# Reading an antibody interface on glutaredoxin, change by change

How does an antibody hold a surface where acidic side chains sit among aromatic rings? Carboxylates give up their water reluctantly unless offered a polar partner, while rings generally favor being covered. That was the problem posed by this site on a glutaredoxin from Gammaproteobacteria.

Our target had this sequence: MRLTLFQRDHCHLCDLAYEVLVAAGVPDFDPVWIDGDAALEALYGMRIPVLRREDTAAELDWPFAADAVRQFLATS

We began with this antibody Fv: VH: QVQLVQSGAEVKKPGASVKVSCKAFGYTSTNYDVHWVRQAPGQGLEWVGWIPRISGFKLYAQKFQGRVTMTRDTSISTAYMELSRLRSDDTAVYYCARTSEPIRFVLLAYWGQGTMVTVSS VL: DIQMTQSPSSVSASVGDRVTIACQASQSVSIKLNWYQQRPGKAPQLLIYKASTLQSGVPSRFSGSGSGTDFTLTINSLQPEDFATYYCQQDRVLPLTFGGGTKLEIK

The structures and binding effects I describe were all computed, so please don't take them for experimental findings. Numbering is sequential along each chain and follows no antibody convention. Each variant was made from the best design so far, which I call the parent, and compared with it.

## Light-chain p.Leu94Asp

In the light-chain p.Leu94Asp variant, the predicted hold on the target was weaker. This CDR-L3 leucine had rested against the target's Pro31 and Trp33, a nonpolar patch on a strand. With aspartate, no reliable arrangement of the complex emerged. Presumably a short, charged side chain made a poor cover for those rings. Leucine stayed.

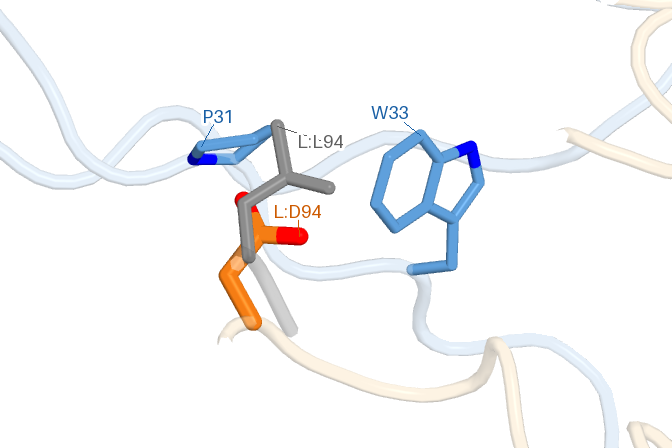
Light-chain p.Leu94Asp is shown with the old side chain gray, the new one orange, and target Pro31 and Trp33 blue. Here and below, any dashes link polar atoms that lie close in one sampled model; only those that persist from model to model count as bonds in the text.

## Heavy-chain p.Ile54Tyr + p.Phe105Arg + p.Val106Leu

With heavy-chain p.Ile54Tyr + p.Phe105Arg + p.Val106Leu in place, modelled engagement was worse than the parent's. In CDR-H2, Ile54 had touched target Glu19. In CDR-H3, Phe105 had met target Tyr18 and Trp33, and Val106 had shared that tryptophan. Disturbed packing around the rings is plausible, but the variant could not be placed with confidence, and we cannot single out a culprit. None of the changes was kept.

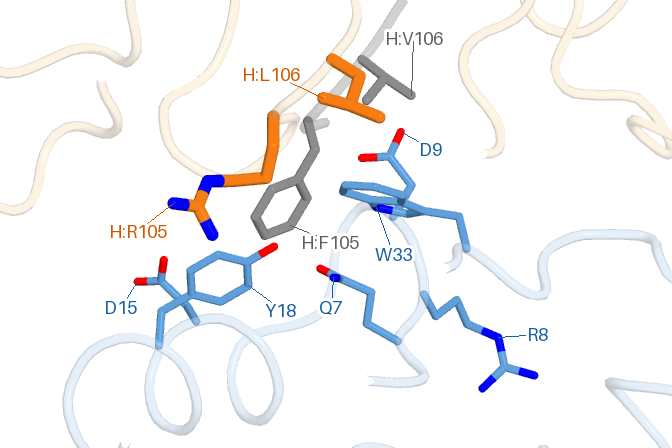
Heavy-chain p.Phe105Arg + p.Val106Leu appears near target Asp9, Tyr18 and Trp33.

## Heavy-chain p.Phe57Asp

Heavy-chain p.Phe57Asp seemed to hurt predicted binding. The CDR-H2 phenylalanine had lain against Tyr18 and Val22 on a target helix and Phe29 on a nearby loop. Aspartate left no dependable structure to inspect, though I would infer that this greasy patch offered little compensation for burying a charge. The parent stood.

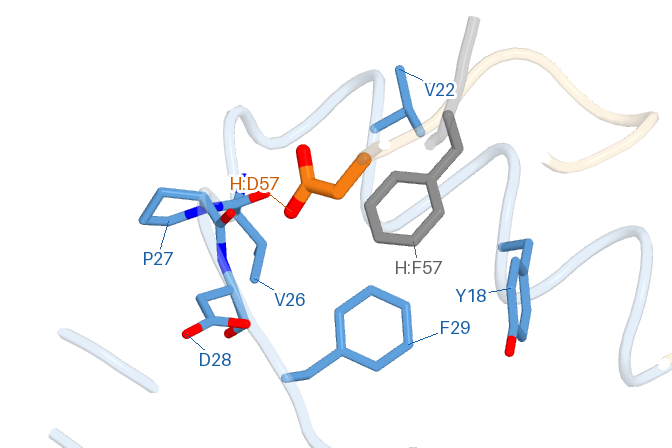
Heavy-chain p.Phe57Asp is drawn with target Tyr18, Val22 and Phe29.

## Light-chain p.Arg92Asn

The binder was altered by light-chain p.Arg92Asn, and its computed grip loosened. This CDR-L3 arginine had formed a backbone-to-backbone hydrogen bond with target Trp33 and a salt bridge with target Asp37. The variant's placement was uncertain. Because asparagine offers the same backbone groups, the missing charge or reach seems the likelier cause. The change was dropped.

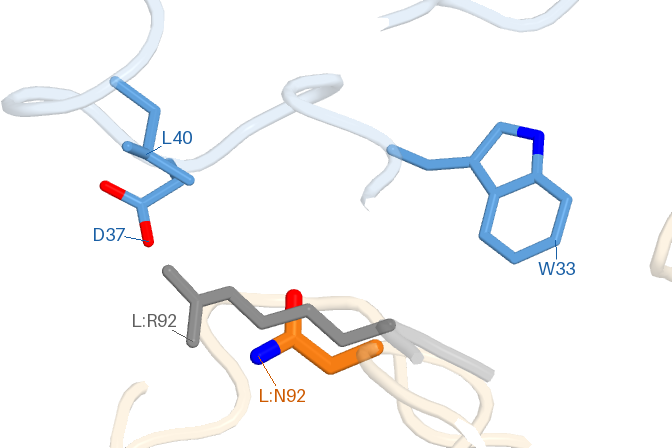
Light-chain p.Arg92Asn sits beside target Trp33, Asp37 and Leu40.

## Light-chain p.Ser30Asn

Once light-chain p.Ser30Asn was introduced, the antibody was predicted to bind about as before. The CDR-L1 serine had leaned on target Asp37, and asparagine preserved that contact while adding a hydrogen bond. Why no benefit? Perhaps the new bond merely replaced one to water. Serine remained.

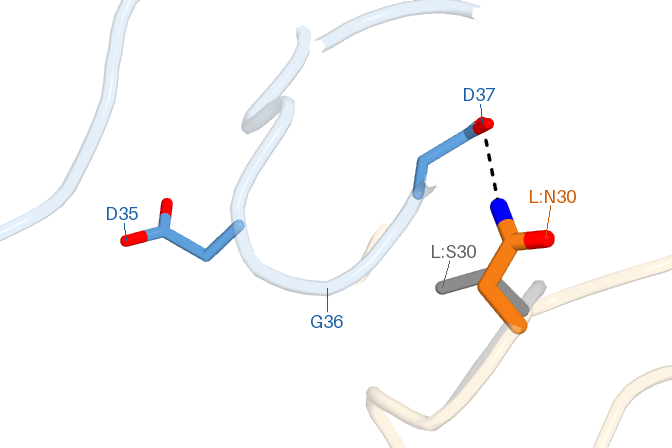
Light-chain p.Ser30Asn is shown with target Asp35, Gly36 and Asp37.

## Heavy-chain p.Phe105Gln

In the heavy-chain p.Phe105Gln variant, the predicted hold was far stronger. Phenylalanine had packed against target Tyr18 and Trp33. Glutamine still touched Tyr18, but it also hydrogen-bonded to target Gln7 and Trp33 and made a backbone hydrogen bond to target Asp9.

The neighbors adjusted too. Heavy-chain Trp50 reached target Tyr18, heavy-chain Val106 reached Asp9, and light-chain Lys32 moved its salt bridge from Asp9 to target Asp35. My reading is that, in this setting, the amide satisfied polar groups that the ring had left unused. This variant became the parent.

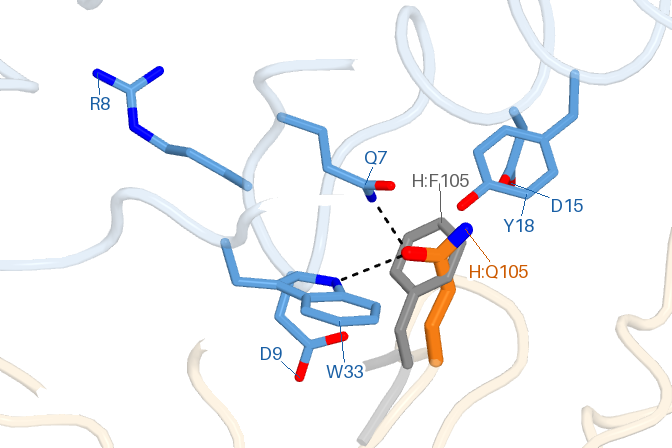
Heavy-chain p.Phe105Gln appears among target Gln7, Asp9, Tyr18 and Trp33.

## Heavy-chain p.Val106Leu

With heavy-chain p.Val106Leu in place, the target was predicted to be engaged far worse than by the parent. Valine had fitted against target Asp9 and Trp33, whereas leucine yielded no convincing complex. Both are hydrophobic, but leucine is longer and branches farther from the backbone, so I suspect there was too little room. Valine was retained.

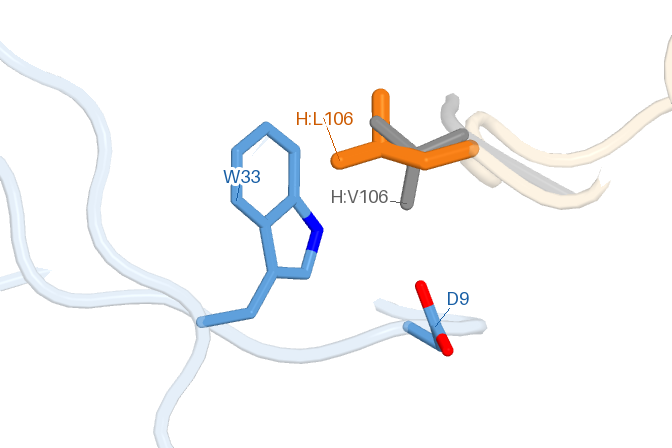
Heavy-chain p.Val106Leu is drawn beside target Asp9 and Trp33.

## Heavy-chain p.Pro52Ala + p.Val106Asn + light-chain p.Lys32Asn

Heavy-chain p.Pro52Ala + p.Val106Asn + light-chain p.Lys32Asn seemed to hurt modelled binding badly. On the heavy chain, Pro52 had only grazed target Tyr18, while Val106 had contacted target Asp9 and Trp33. Light-chain Lys32 had paired with target Asp35. Lost packing or lost charge could each have mattered, but with simultaneous changes and no trustworthy structure, we cannot divide the blame. The parent was unchanged.

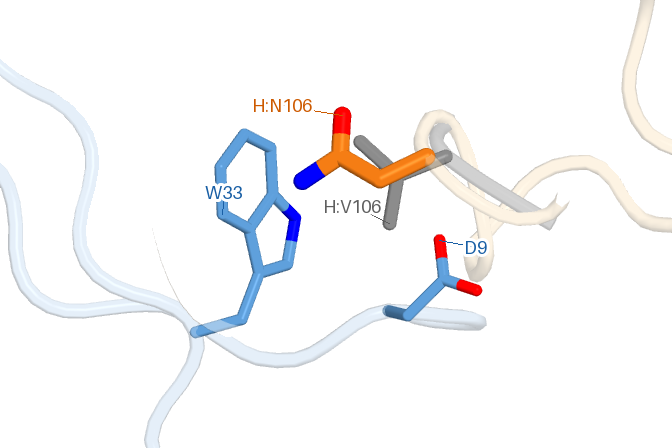
Heavy-chain p.Val106Asn is shown near target Asp9 and Trp33, with the variant laid onto the earlier design's pose.

## Light-chain p.Arg92Lys

The light-chain p.Arg92Lys change tightened the predicted grip. Like arginine, lysine made the main-chain hydrogen bond with target Trp33 and the salt bridge with target Asp37, so the contacts do not explain the gain. Taken with the asparagine result, it suggests that a long, positive side chain suited this spot. Lysine was carried forward in the new parent.

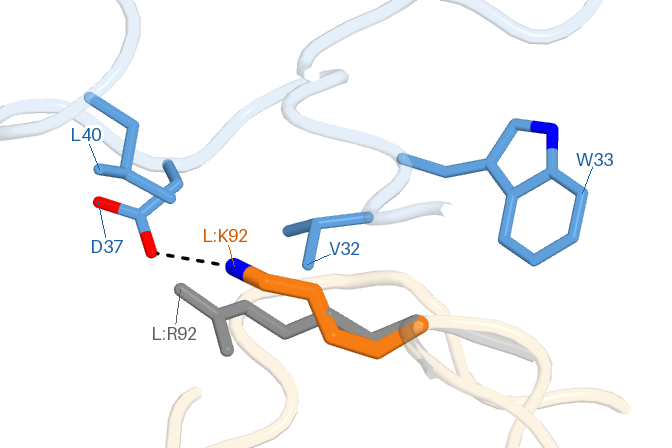
Light-chain p.Arg92Lys appears with target Val32, Trp33, Asp37 and Leu40.

## Heavy-chain p.Val106Tyr

Once heavy-chain p.Val106Tyr was made, the antibody was expected to bind far more loosely. Tyrosine still touched target Asp9 and Trp33, but the backbone hydrogen bond that valine made to Asp9 in this parent disappeared. Heavy-chain Arg104 also lost its packing against target His10. The bulky ring probably displaced the loop, consistent with the leucine result. Valine stayed.

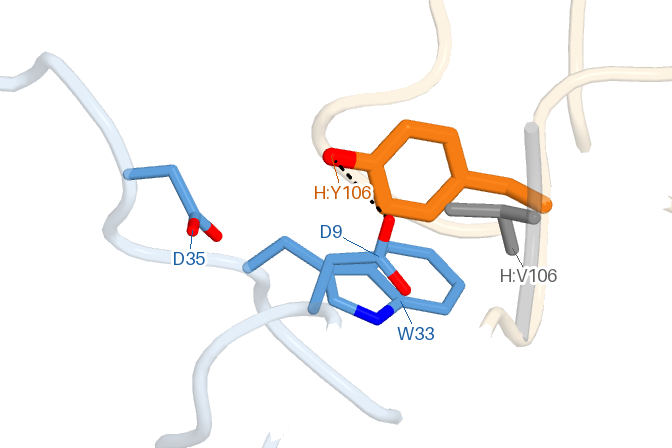
Heavy-chain p.Val106Tyr sits near target Asp9, Trp33 and Asp35.

## Heavy-chain p.Phe57Thr + p.Ile103Val + light-chain p.Asp91Gly

In the heavy-chain p.Phe57Thr + p.Ile103Val + light-chain p.Asp91Gly variant, the computed hold was much weaker. In this parent, heavy-chain Phe57 had covered target Leu21, Val22, Val26 and Phe29, and heavy-chain Ile103 had met target His10 and His12. Light-chain Asp91 had merely brushed target Trp33. Every change shrank a side chain, so lost packing is a reasonable guess, although no clear binding geometry emerged to test it. The set was discarded.

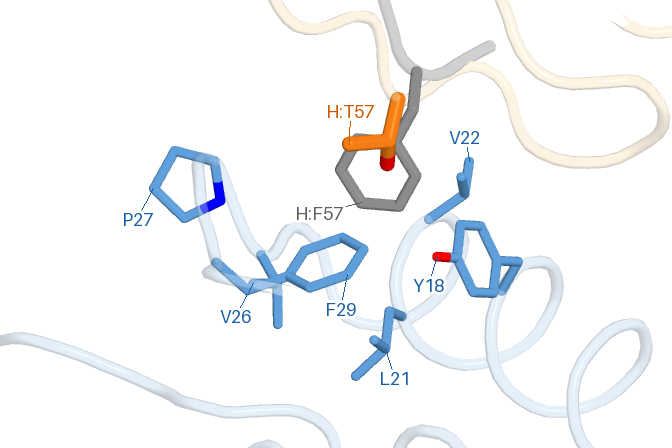
Heavy-chain p.Phe57Thr is drawn near target Leu21, Val22, Val26 and Phe29, with the variant superimposed on the earlier design's pose.

## Heavy-chain p.Ile103Leu

With heavy-chain p.Ile103Leu in place, predicted engagement roughly matched the parent's. Isoleucine had touched target His10 and His12; leucine packed against His10 and hydrogen-bonded to it, backbone to backbone. Elsewhere on the heavy chain, Glu101 gained packing with that histidine, while Pro52 and Val106 lost theirs with target Tyr18 and Asp9, respectively. Gains and losses may have cancelled, and isoleucine remained.

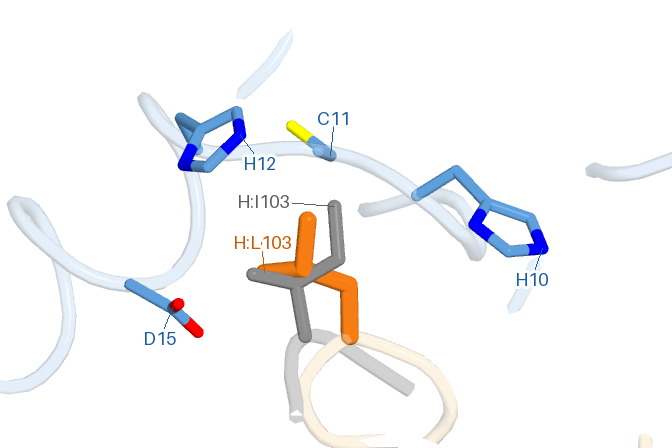
Heavy-chain p.Ile103Leu is shown with target His10, Cys11 and His12.

## Light-chain p.Lys32Ser

Light-chain p.Lys32Ser appeared to hurt computed binding severely. The CDR-L1 lysine had lain against target Asp35 and formed a salt bridge with it, whereas serine scarcely reached it. Across on the heavy chain, Gln105 lost its backbone hydrogen bond to target Asp9, Val106 lost its packing there, and Ile103 left target His12.

New contacts, including a salt bridge from light-chain Lys50 to Asp9, did not compensate. I infer that Lys32 helped position CDR-H3 as well as pairing a charge. It was kept.

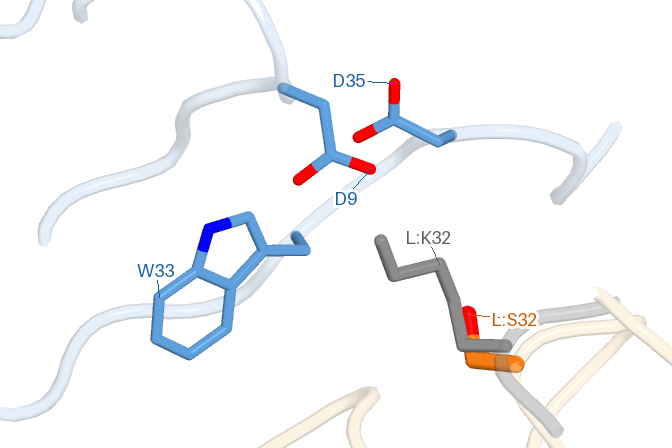
Light-chain p.Lys32Ser appears beside target Asp9, Trp33 and Asp35.

## Heavy-chain p.Arg53Ser + p.Ser55Phe + light-chain p.Val93Phe

The binder was altered by heavy-chain p.Arg53Ser + p.Ser55Phe + light-chain p.Val93Phe, and its modelled grip loosened greatly. Heavy-chain position 53 went from a salt bridge with target Asp15 to no lasting contact. Heavy-chain Ser55 had skimmed target Val22, and its replacement met target Tyr18 and Glu19. Light-chain position 93 stayed against target Val32.

Heavy-chain Arg104 gained hydrogen bonds, but Pro52, Ile54 and Ile103 on that chain lost packing. The missing salt bridge is a plausible cause, though either new ring could have contributed. The parent stood.

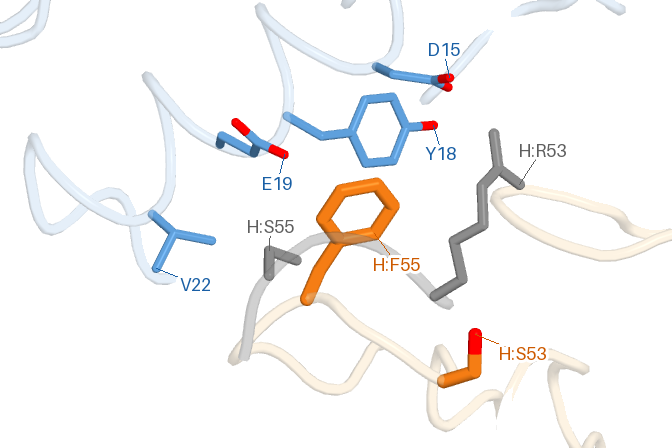
Heavy-chain p.Arg53Ser + p.Ser55Phe is drawn with target Asp15, Tyr18, Glu19 and Val22.

## Heavy-chain p.Phe57Leu

Once heavy-chain p.Phe57Leu was introduced, predicted binding was far looser. Phenylalanine had covered target Leu21, Val22, Val26 and Phe29. With leucine, the antibody sat differently, and this residue met target Val20 and Ala23 instead. Hydrophobicity alone was apparently insufficient to preserve the original fit. Phenylalanine stayed.

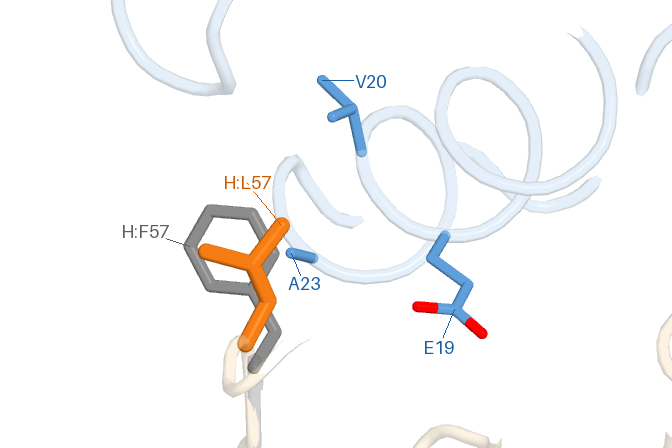
Heavy-chain p.Phe57Leu is shown near target Glu19, Val20 and Ala23, with the old binder laid onto the new pose.

## Heavy-chain p.Pro52His + p.Arg53Lys + p.Gln105Phe

In the heavy-chain p.Pro52His + p.Arg53Lys + p.Gln105Phe variant, the predicted hold was stronger. His52 kept proline's contact with target Tyr18 and added packing and a hydrogen bond to target Asp15. Lys53 preserved the salt bridge to that aspartate and also packed against it.

Phe105 gave up glutamine's hydrogen bonds to target Gln7 and Trp33, kept the backbone bond to target Asp9, and nestled among the target's Asp9, Cys14, Asp15, Tyr18 and Trp33. Heavy-chain Ser55 gained contact with target Tyr18 and Glu19, while heavy-chain Trp50 and Phe57 lost some packing.

Notice that phenylalanine returned where glutamine had earlier done far better. The altered surroundings may have seated the ring more fully, or the CDR-H2 changes may have outweighed a cost at 105. All were carried forward together.

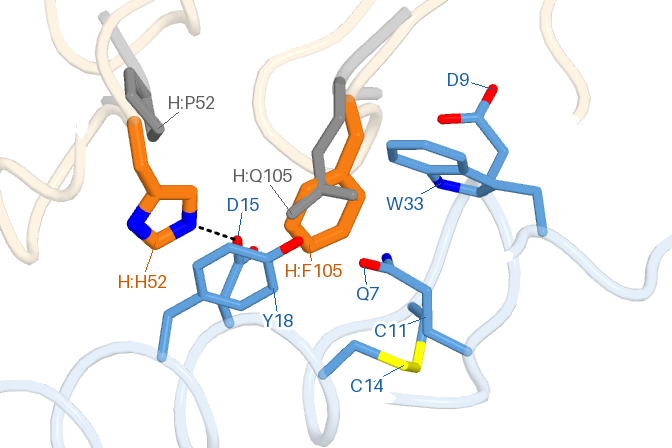
Heavy-chain p.Pro52His + p.Gln105Phe appears among target Asp9, Cys14, Asp15, Tyr18 and Trp33.

## Heavy-chain p.Phe57Val

With heavy-chain p.Phe57Val in place, modelled engagement was far worse than the parent's. Valine touched target Tyr18 and Phe29 just as phenylalanine had, and heavy-chain Leu59 even gained contact with target Pro31. The contacts therefore leave the drop unexplained, although a small, branched group may have covered the same partners less completely. The change was not kept.

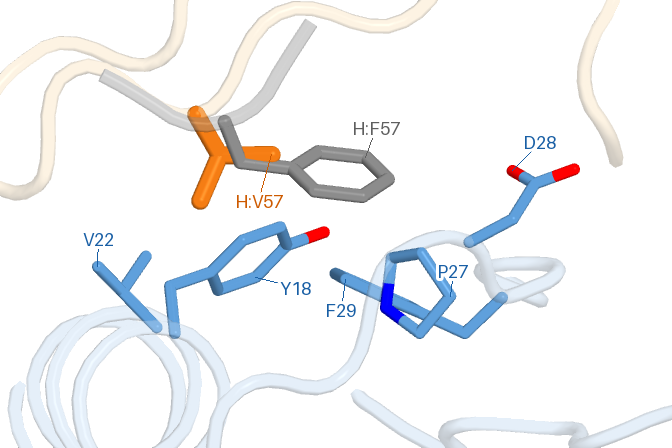
Heavy-chain p.Phe57Val sits beside target Tyr18, Val22 and Phe29.

## What this target wants from a binder

The best design carried heavy-chain p.Pro52His + p.Arg53Lys + light-chain p.Arg92Lys, with heavy-chain position 105 back at its original phenylalanine. It was predicted to bind far better than the start, and its interface was modelled with confidence.

Here is its sequence: VH: QVQLVQSGAEVKKPGASVKVSCKAFGYTSTNYDVHWVRQAPGQGLEWVGWIHKISGFKLYAQKFQGRVTMTRDTSISTAYMELSRLRSDDTAVYYCARTSEPIRFVLLAYWGQGTMVTVSS VL: DIQMTQSPSSVSASVGDRVTIACQASQSVSIKLNWYQQRPGKAPQLLIYKASTLQSGVPSRFSGSGSGTDFTLTINSLQPEDFATYYCQQDKVLPLTFGGGTKLEIK

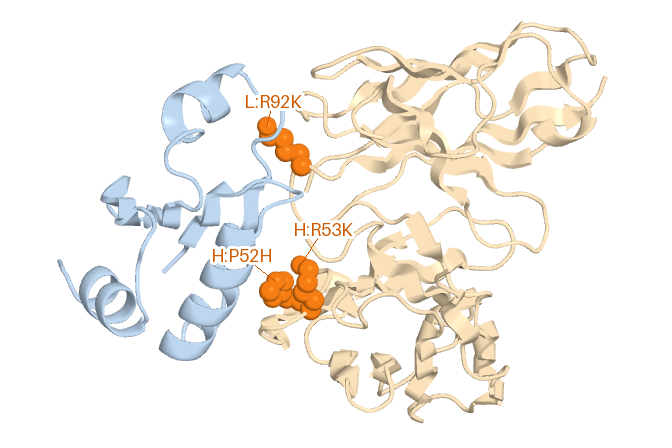
The whole final complex shows the target in pale blue, the binder in pale orange, and side chains that differ from the start as orange spheres.

So what should you take away? The predictions favored long, positive side chains facing the target's acids: heavy-chain Lys53 at Asp15, light-chain Lys32 at Asp35, and light-chain Lys92 at Asp37. Heavy-chain His52 offered Asp15 a further partner, though neither it nor Lys53 was tested alone.

On the nonpolar patches, they favored particular shapes: an aromatic ring at heavy-chain 57 against target Tyr18 and Phe29, a compact valine at heavy-chain 106 against target Trp33, and leucine at light-chain 94 over target Pro31 and Trp33. Heavy-chain 105 could serve through glutamine's hydrogen bonds or phenylalanine's packing, apparently depending on its surroundings. Light-chain 30 and heavy-chain 103 each tolerated a conservative change.

The predictions argued against putting carboxylates on the greasy patches, trading salt-bridging residues for short neutral ones, shrinking heavy-chain 57, or enlarging heavy-chain 106.